Scientist: The surface this nanobody covers, on a blue (type 1) copper domain-containing protein, combines loops with helical stretches bearing acidic and hydrophobic side chains.

Target: MRRRDFLASVGGTAVAVSVAGCSSSGGTGTSENEYDIGMSTSAFRPAEFAVAPGTTVVWRNTSGTAHTVTAYDDQIPDSADFFASGDFDSTEAASDAWLQNRGGAIEGGATYEHTFTVPGTYEYFCVPHEGAGMVGTIEVTENATRTPKDPGTDTDGTAIGTE

Starting binder: QVQLQESGGGLVQPGGSLRLSCAASGSIFSIFLMGWYRQTPGNQRELVATIRVSGIKKYADSLKGRFTISRENAENTVYLQMNSLKPEDTAIYYCKYIYTDRSGTLYDYWGQGTQVTVSS

A model of the two together, with the target as the first chain:
């Protein structure tokens, strides 16, 4: 019954995918998508993003200004995991951390990622720029295809209302 | 320059209510936090309540639900509803705003204070 051993190997080889690690760290990649949502000076781009359950969403700070990605803990599905850059357990903890020490900062060029498993609507924001309208939405639905990123589009979505 | 305008203080009988307001005007990129502090002579300012733009509120434990902080969506205005006032609540009440610039740098601003006097 070597087939079973093979399957286990394959399972481990799929893990070889260390590949999986490689893919996710995919920095060598050419065709691989390096981020899904850009963070401009004061906006998530796109502000609304749709994915299927099990998708890892990658944010990249495309600006020179530090940002955060922070869920509203009362605005995500009840069974969903909370998420915040810097690994805080609540919206309050993440906000306090920025106030004290810029906790959760995603510096220019850096990334943050989260895997969405529970279907539903997820509201999130940038802690320092919430007052400027830097908010976003992830829709997790079984019919979704990943929304194309468009960090170069300057129309709409900024609280400043310019462009 | 950011300007803070406080109103609503004054003299009130024990058990009465007051509503403080504080509005920010001037060149503001992003508000981070709004709040109220109070000070009695010879003491440091103490927290009364804060509200983040996210809606997260904090209160001093000693106030036990007598005070409610809220904000106005359109006007960068913070309110403090003070109910069941006691003589111990007599103090100068200061509003505080923390705002950010485009870089995320925080700036603290204090109002001039408004006197609240609770006496029988």
């Amino acid at each position: 019954m070597r087939r079973r051993d093979f399957l286990a190997s394959v399972g481990g080889t799929a893990v070889a995918v260390s590949v999986a690690g490689c893919s996710s760290s995919g920095g060598t990649g050419t065709s691989e998508n390096e981020y899904d949502i850009g963070m401009s000076t004061s906006a998530f781009r796109p502000a609304e993003f749709a994915v299927a359950p099990g998708t890892t969403v990658v944010w990249r700070n495309t600006s020179g200004t530090a940002h955060t990605v922070t869920a509203y803990d009362d605005q995500i599905p009840d069974s969903a995991d909370f998420f915040a850059s810097g690994d805080f357990d609540s919206t309050e903890a993440a906000s306090d951390a920025w106030l004290q020490n810029r906790g959760g900062a995603i510096e220019g060029g850096a990334t943050y990622e989260h895997t969405f498993t529970v279907p539903g609507t997820y509201e999130y924001f940038c802690v320092p720029h919430e007052g400027a309208g830097m908010v976003g939405t992830i829709e997790v639905t079984e019919n979704a295809t990943r929304t194309p990123k468009d960090p170069g589009t300057d129309t709409d979505g900024t609280a400043i209302g310019t462009e | 320059q950011v300007q803070l305008q406080e109103s609503g203080g004054g003299l009130v009988q024990p058990g009465g209510s007051l509503r403080l307001s504080c509005a920010a005007s001037g060149s503001i990129f992003s508000i981070f936090l709004m709040g109220w502090y109070r000070q009695t002579p010879g003491n440091q300012r103490e927290l009364v309540a804060t509200i983040r733009v996210s809606g997260i509120k904090k209160y001093a434990d000693s106030l036990k639900g007598r005070f409610t902080i809220s904000r106005e969506n359109a006007e960068n205005t913070v309110y403090l509803q003070m109910n069941s006032l006691k003589p111990e609540d007599t103090a100068i009440y200061y509003c505080k705003y923390i705002y950010t610039d485009r870089s995320g740098t925080l700036y603290d601003y204090w109002g001039q204070g408004t006197q609240v006097t609770v006496s029988s």

Numbering runs sequentially along each chain, without an antibody scheme.

Colleague: The structures and the direction of every binding change are computed, with no measurement to confirm them. Each mutant is compared with the parent, the best design so far.

Scientist: In the binder's CDR1, Phe29 rests against target Ser42, His129 and Ala132. Is F29P predicted to bind more tightly?

Colleague: No, predicted binding is weaker. The mutant has no reliable placement, but proline probably sacrifices the ring's packing and constrains the loop.

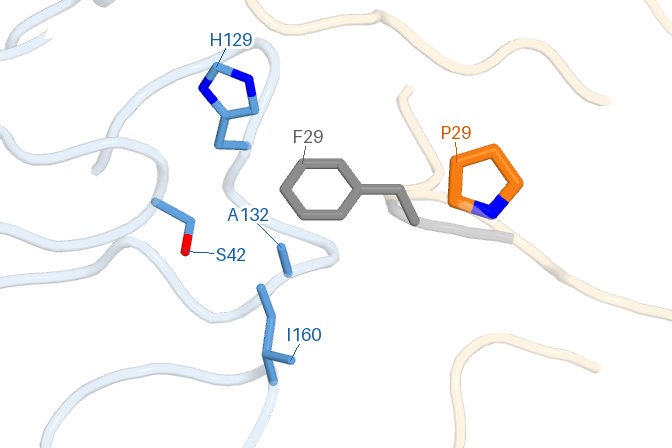
F29P overlaid on the parent's pose near target Ser42, His129 and Ala132, with the old side chain gray, the new orange and target residues blue. Only one of the repeated predictions is pictured each time, with dashes for its possible hydrogen bonds; a bond that most other predictions lack is treated as absent in the text.

Scientist: Binder Ile56 touches target Thr91 and Glu92, while Gly104's backbone hydrogen-bonds to target Arg102. Is modelled binding better after I56S with G104V?

Colleague: Not better; about the same. Val104 reaches target Trp98, Pro128 and His129, but Ser56 has no lasting contact and the binder shifts. Gains and losses may cancel.

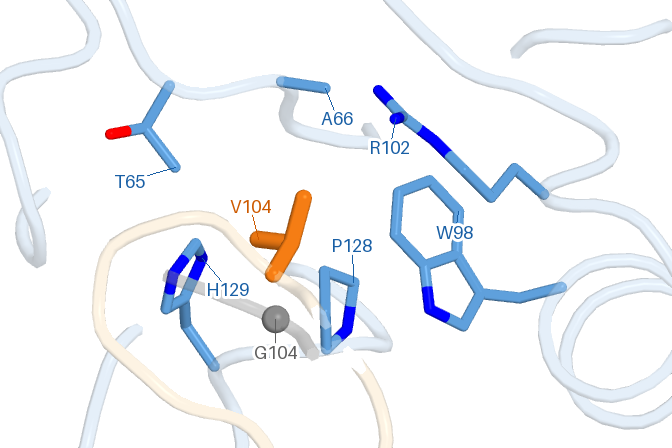
G104V beside target Trp98, Arg102, Pro128 and His129.

Scientist: In CDR2, Val53 lies against target Glu130 and Gly131. Is binding lost with V53T?

Colleague: Yes, it is predicted to decline, and the pose is uncertain. Threonine is nearly valine's size, so the cost may lie in putting a hydroxyl where a methyl packs.

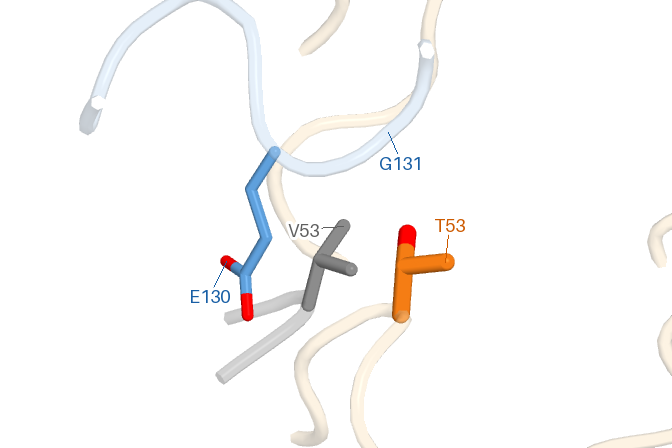
V53T beside target Glu130 and Gly131.

Scientist: Binder Phe32 contacts target Trp98, Leu99 and Val127; Thr100 touches target Pro128 and hydrogen-bonds to its backbone. Which way would F32I with T100S move binding?

Colleague: The prediction stays roughly put. Ile32 keeps only Leu99, and Ser100 touches Pro128 without the hydrogen bond. The contacts don't explain why these losses are tolerated.

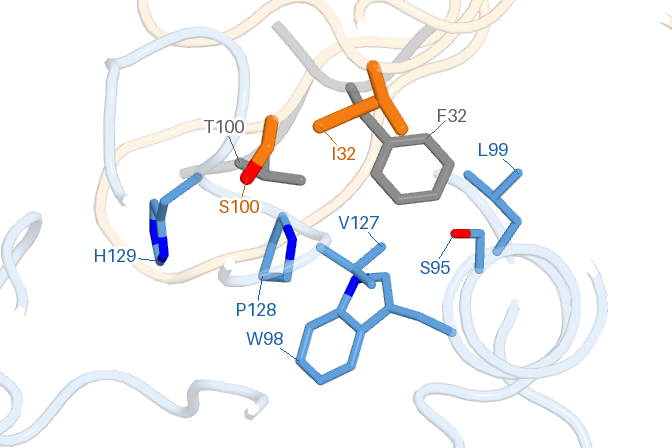
F32I and T100S near target Trp98, Leu99, Val127 and Pro128.

Scientist: Binder Ser30 hydrogen-bonds to the target backbone at Pro128, Gly131 and Ala132. Ile31 grazes that glycine, which Val53 also contacts. Does the S30F, I31V, V53Y mutant bind less well?

Colleague: Yes, far less well in the prediction, with no dependable pose. Phenylalanine lacks serine's hydroxyl, and either new ring could crowd the target, but no single swap can be blamed.

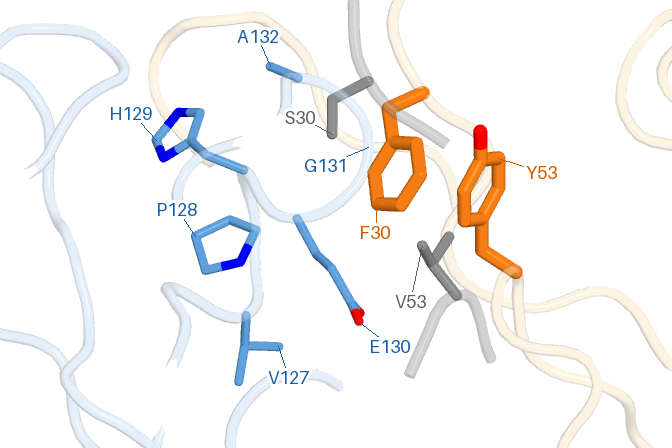
S30F and V53Y along target residues Val127 to Ala132.

Scientist: In CDR3, Gly104 offers just its backbone bond to target Arg102. Does G104A bind more tightly than the parent?

Colleague: Yes, it is predicted to, and it becomes the parent. Ala104 keeps that bond and adds packing against target Trp98 and Pro128, though binder Arg102 loses its backbone bond to target His129. The methyl probably fills a small hydrophobic gap. Valine reaches there too, but its effect is entangled with I56S.

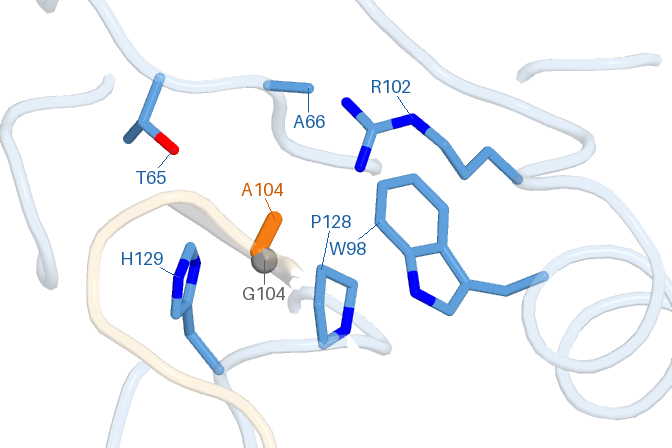
G104A among target Trp98, Arg102 and Pro128.

Scientist: Binder Thr100 still touches and hydrogen-bonds to target Pro128. Is binding better after T100S alone, or not?

Colleague: Better, as computed, so it carries forward. Ser100 keeps both interactions, and binder Arg102 regains its bond to target His129. Dropping a methyl may let CDR3 settle. The earlier mutant containing this swap also has Ile32 and Gly104, so context may matter.

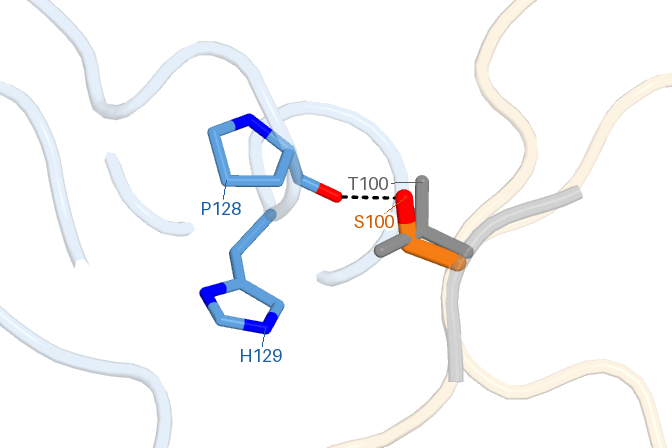
T100S beside target Pro128 and His129.

Scientist: Binder Ser30 holds the target backbone, and Arg52 leans on target Ser95. Is binding lost with S30L and R52P?

Colleague: Yes, predicted binding falls steeply, leaving no trustworthy pose. Leucine cannot replace serine's side-chain hydrogen bonds, and proline may distort CDR2. Either could be responsible.

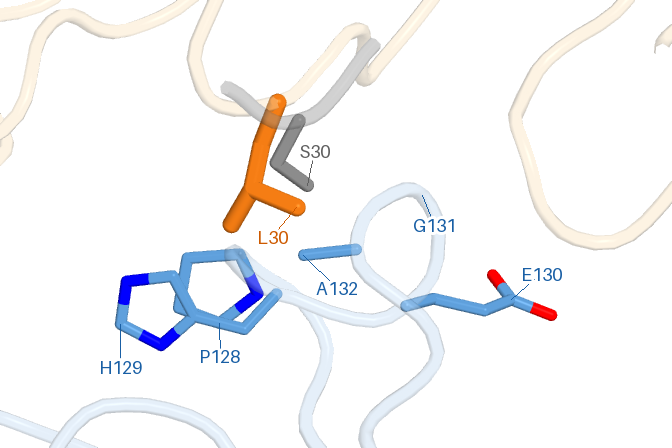
S30L overlaid on the parent's pose near target Pro128, Gly131 and Ala132.

Scientist: Binder Ser100 bonds to target Pro128, whereas Asp108 has no persistent contact. Where would S100D with D108T move binding?

Colleague: Sharply downward, in the prediction, and the placement is unreliable. A carboxylate pressed against the backbone at Pro128 is a plausible cause, though D108T could also disturb the binder's loop.

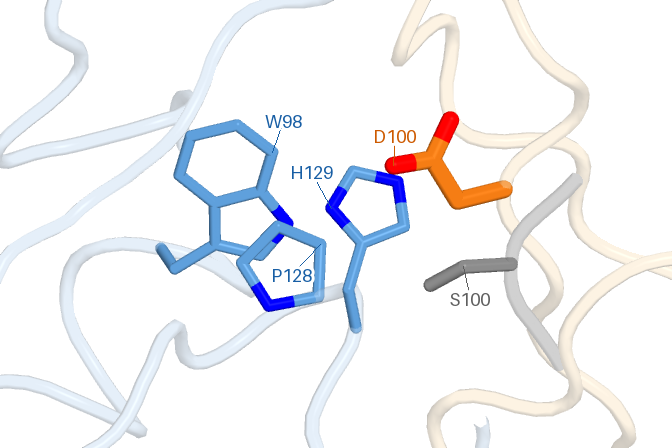
S100D near target Trp98, Pro128 and His129.

Scientist: Binder Phe29 touches target His129 and Ala132, Asp101's backbone bonds to that histidine, and Tyr107 lacks a stable contact. Does the F29L, D101N, Y107T mutant bind less well?

Colleague: Yes, that is the prediction. Leu29 has no settled contact and Asn101 only brushes His129. Binder Ser30 loses its bonds to target Pro128 and Gly131, and Ser100 its packing. Phe29's ring may brace this region, consistent with F29P, but the swaps aren't separated here.

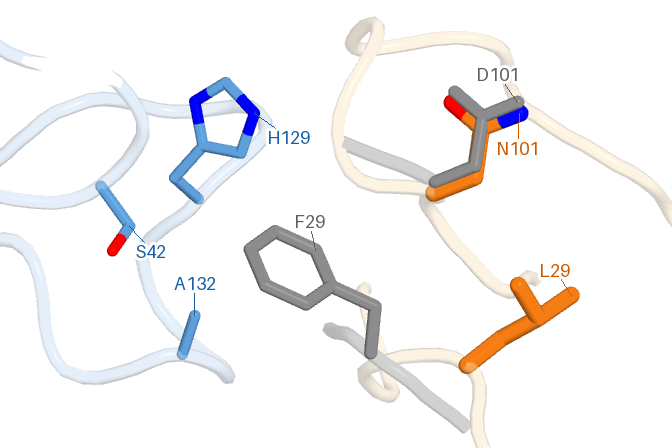
F29L and D101N near target Ser42, His129 and Ala132.

Scientist: Binder Phe32 covers target Trp98, Leu99 and Val127, and Ala104 sits against Trp98 and Pro128. Does F32I with A104D bind more tightly?

Colleague: No, computed binding is weaker. Ile32 touches Leu99 and Pro128, and Asp104 hydrogen-bonds to target Ala66 and His129. However, binder Ser100 and Asp101 lose hydrogen bonds, and Lys58 loses its salt bridge to target Asp96. The new polar contacts probably don't repay those losses and alanine's packing.

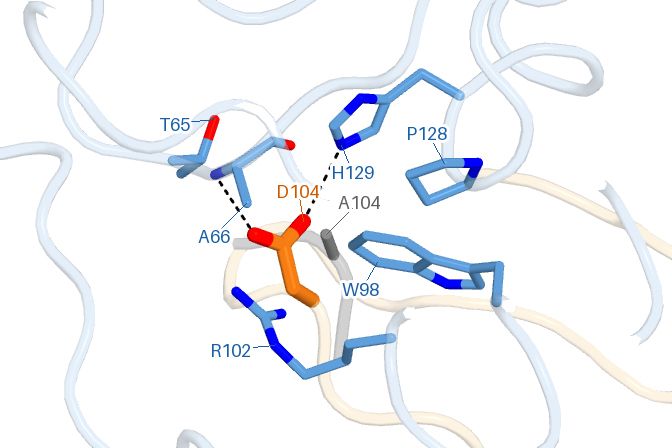
A104D among target Ala66, Trp98, Pro128 and His129.

Scientist: The binder's Arg102 lies on target Thr41, its backbone bonding to target Thr65 and His129. Is binding better after R102I?

Colleague: Not better; essentially unchanged in the model, so the parent stays. Isoleucine retains all those contacts, suggesting that the charge is dispensable.

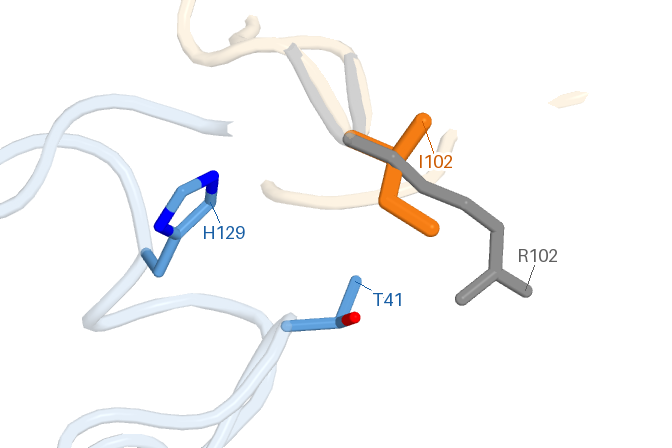
R102I beside target Thr41 and His129.

Scientist: Binder Ile31 only skims target Gly131. Is binding lost with I31L?

Colleague: No, it's predicted to be preserved. Leu31 skims it too, which may explain the indifference. Binder Ser30 gains contact with target His129, and Arg52 a bond to target Ser95, without evident benefit. The parent stays.

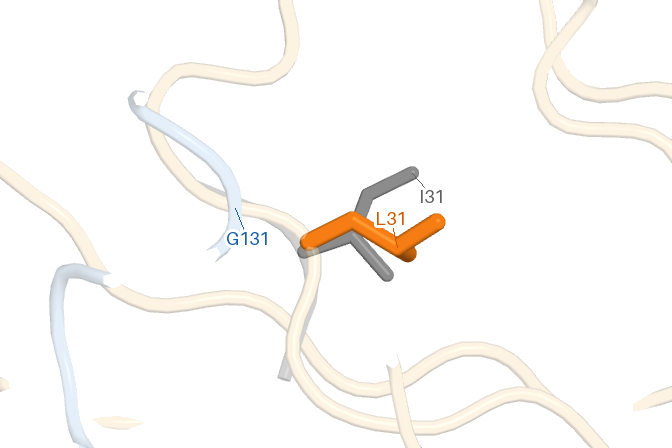
I31L beside target Gly131.

Scientist: Binder Phe32 meets the target's hydrophobic patch, binder Arg102 meets target Thr41, and Ser103's backbone bonds to target Thr65. In what direction, if any, would F32I, R102I and S103G move binding?

Colleague: Upward, by prediction, making this the parent. Ile32 contacts target Leu99 and Pro128, Ile102 and Gly103 keep their predecessors' contacts, and Ser30 gains packing against target His129. Glycine might ease the CDR3 turn. R102I alone is neutral and other mutants containing F32I show no gain, so the credit belongs to the combination.

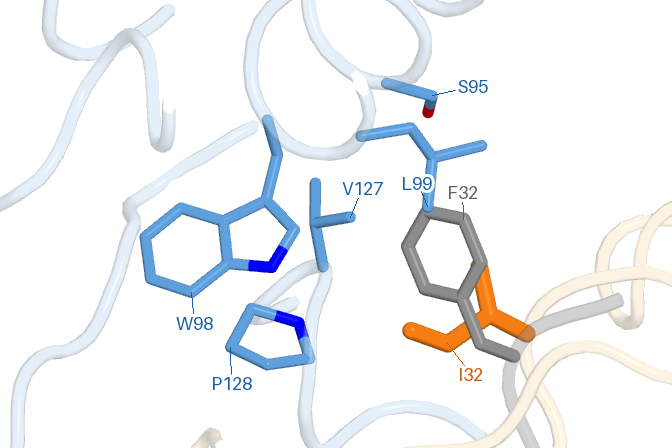
F32I near target Trp98, Leu99, Val127 and Pro128.

Scientist: Binder Ile31 and Ile98 make glancing contact with target Gly131 and Leu99, respectively. Does I31L with I98Y bind less well than the parent?

Colleague: No, it is predicted to bind better, and both swaps are kept. Leu31 forms a backbone-to-backbone hydrogen bond with Gly131, and Tyr98 presses against Leu99. These apparently outweigh the salt bridges that binder Arg52 and Lys58 lose with target Asp96. I31L's neutrality in an earlier parent hints that the larger ring matters, without isolating it.

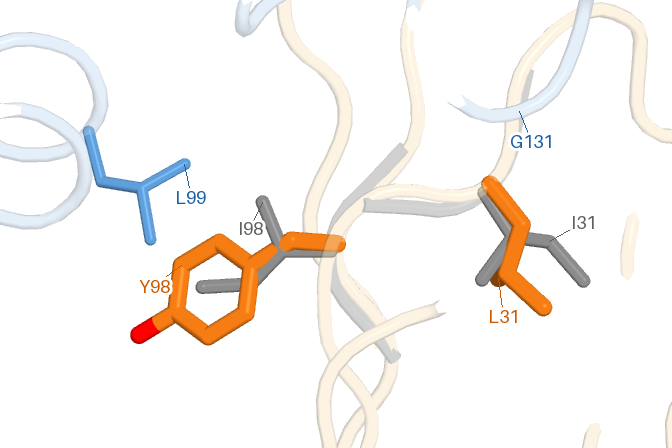
I31L and I98Y near target Gly131 and Leu99, with the old binder overlaid on the new pose.

Scientist: Which design is best overall?

Colleague: That one, predicted to bind far better than the start. It carries I31L, F32I, I98Y, T100S, R102I, S103G and G104A.

Final binder: QVQLQESGGGLVQPGGSLRLSCAASGSIFSLILMGWYRQTPGNQRELVATIRVSGIKKYADSLKGRFTISRENAENTVYLQMNSLKPEDTAIYYCKYYYSDIGATLYDYWGQGTQVTVSS

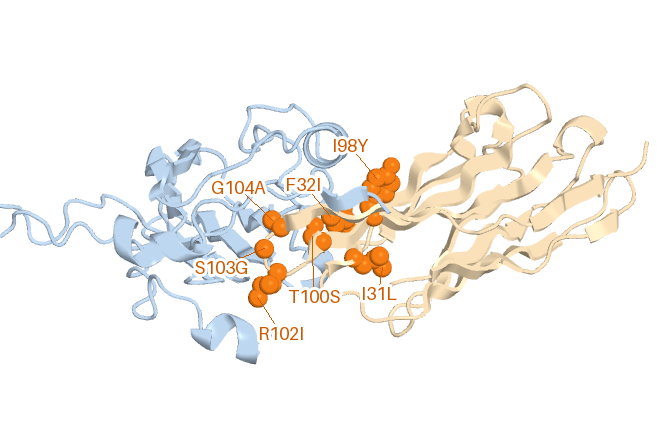
The final complex, with the target pale blue, the binder pale orange and side chains that differ from the start as orange spheres.

Scientist: What does this target want from a binder?

Colleague: The predictions favor small side chains around the target's Pro128 to Ala132 stretch: serines at binder positions 30 and 100 to hydrogen-bond its backbone, and alanine at 104 against target Trp98 and Pro128. Around these they favor nonpolar packing from binder Phe29 and Val53, with Ile32, Tyr98 and Leu106 surrounding target Leu99. Binder positions 31, 102 and 103 supply backbone bonds and tolerate some variation, while Lys58 keeps a salt bridge to target Glu92.

They disfavor proline at binder position 29 and threonine at 53. Less certainly, because those swaps come in combinations, they disfavor bulk at 30 or 53, proline at 52, and aspartate at 100 or 104.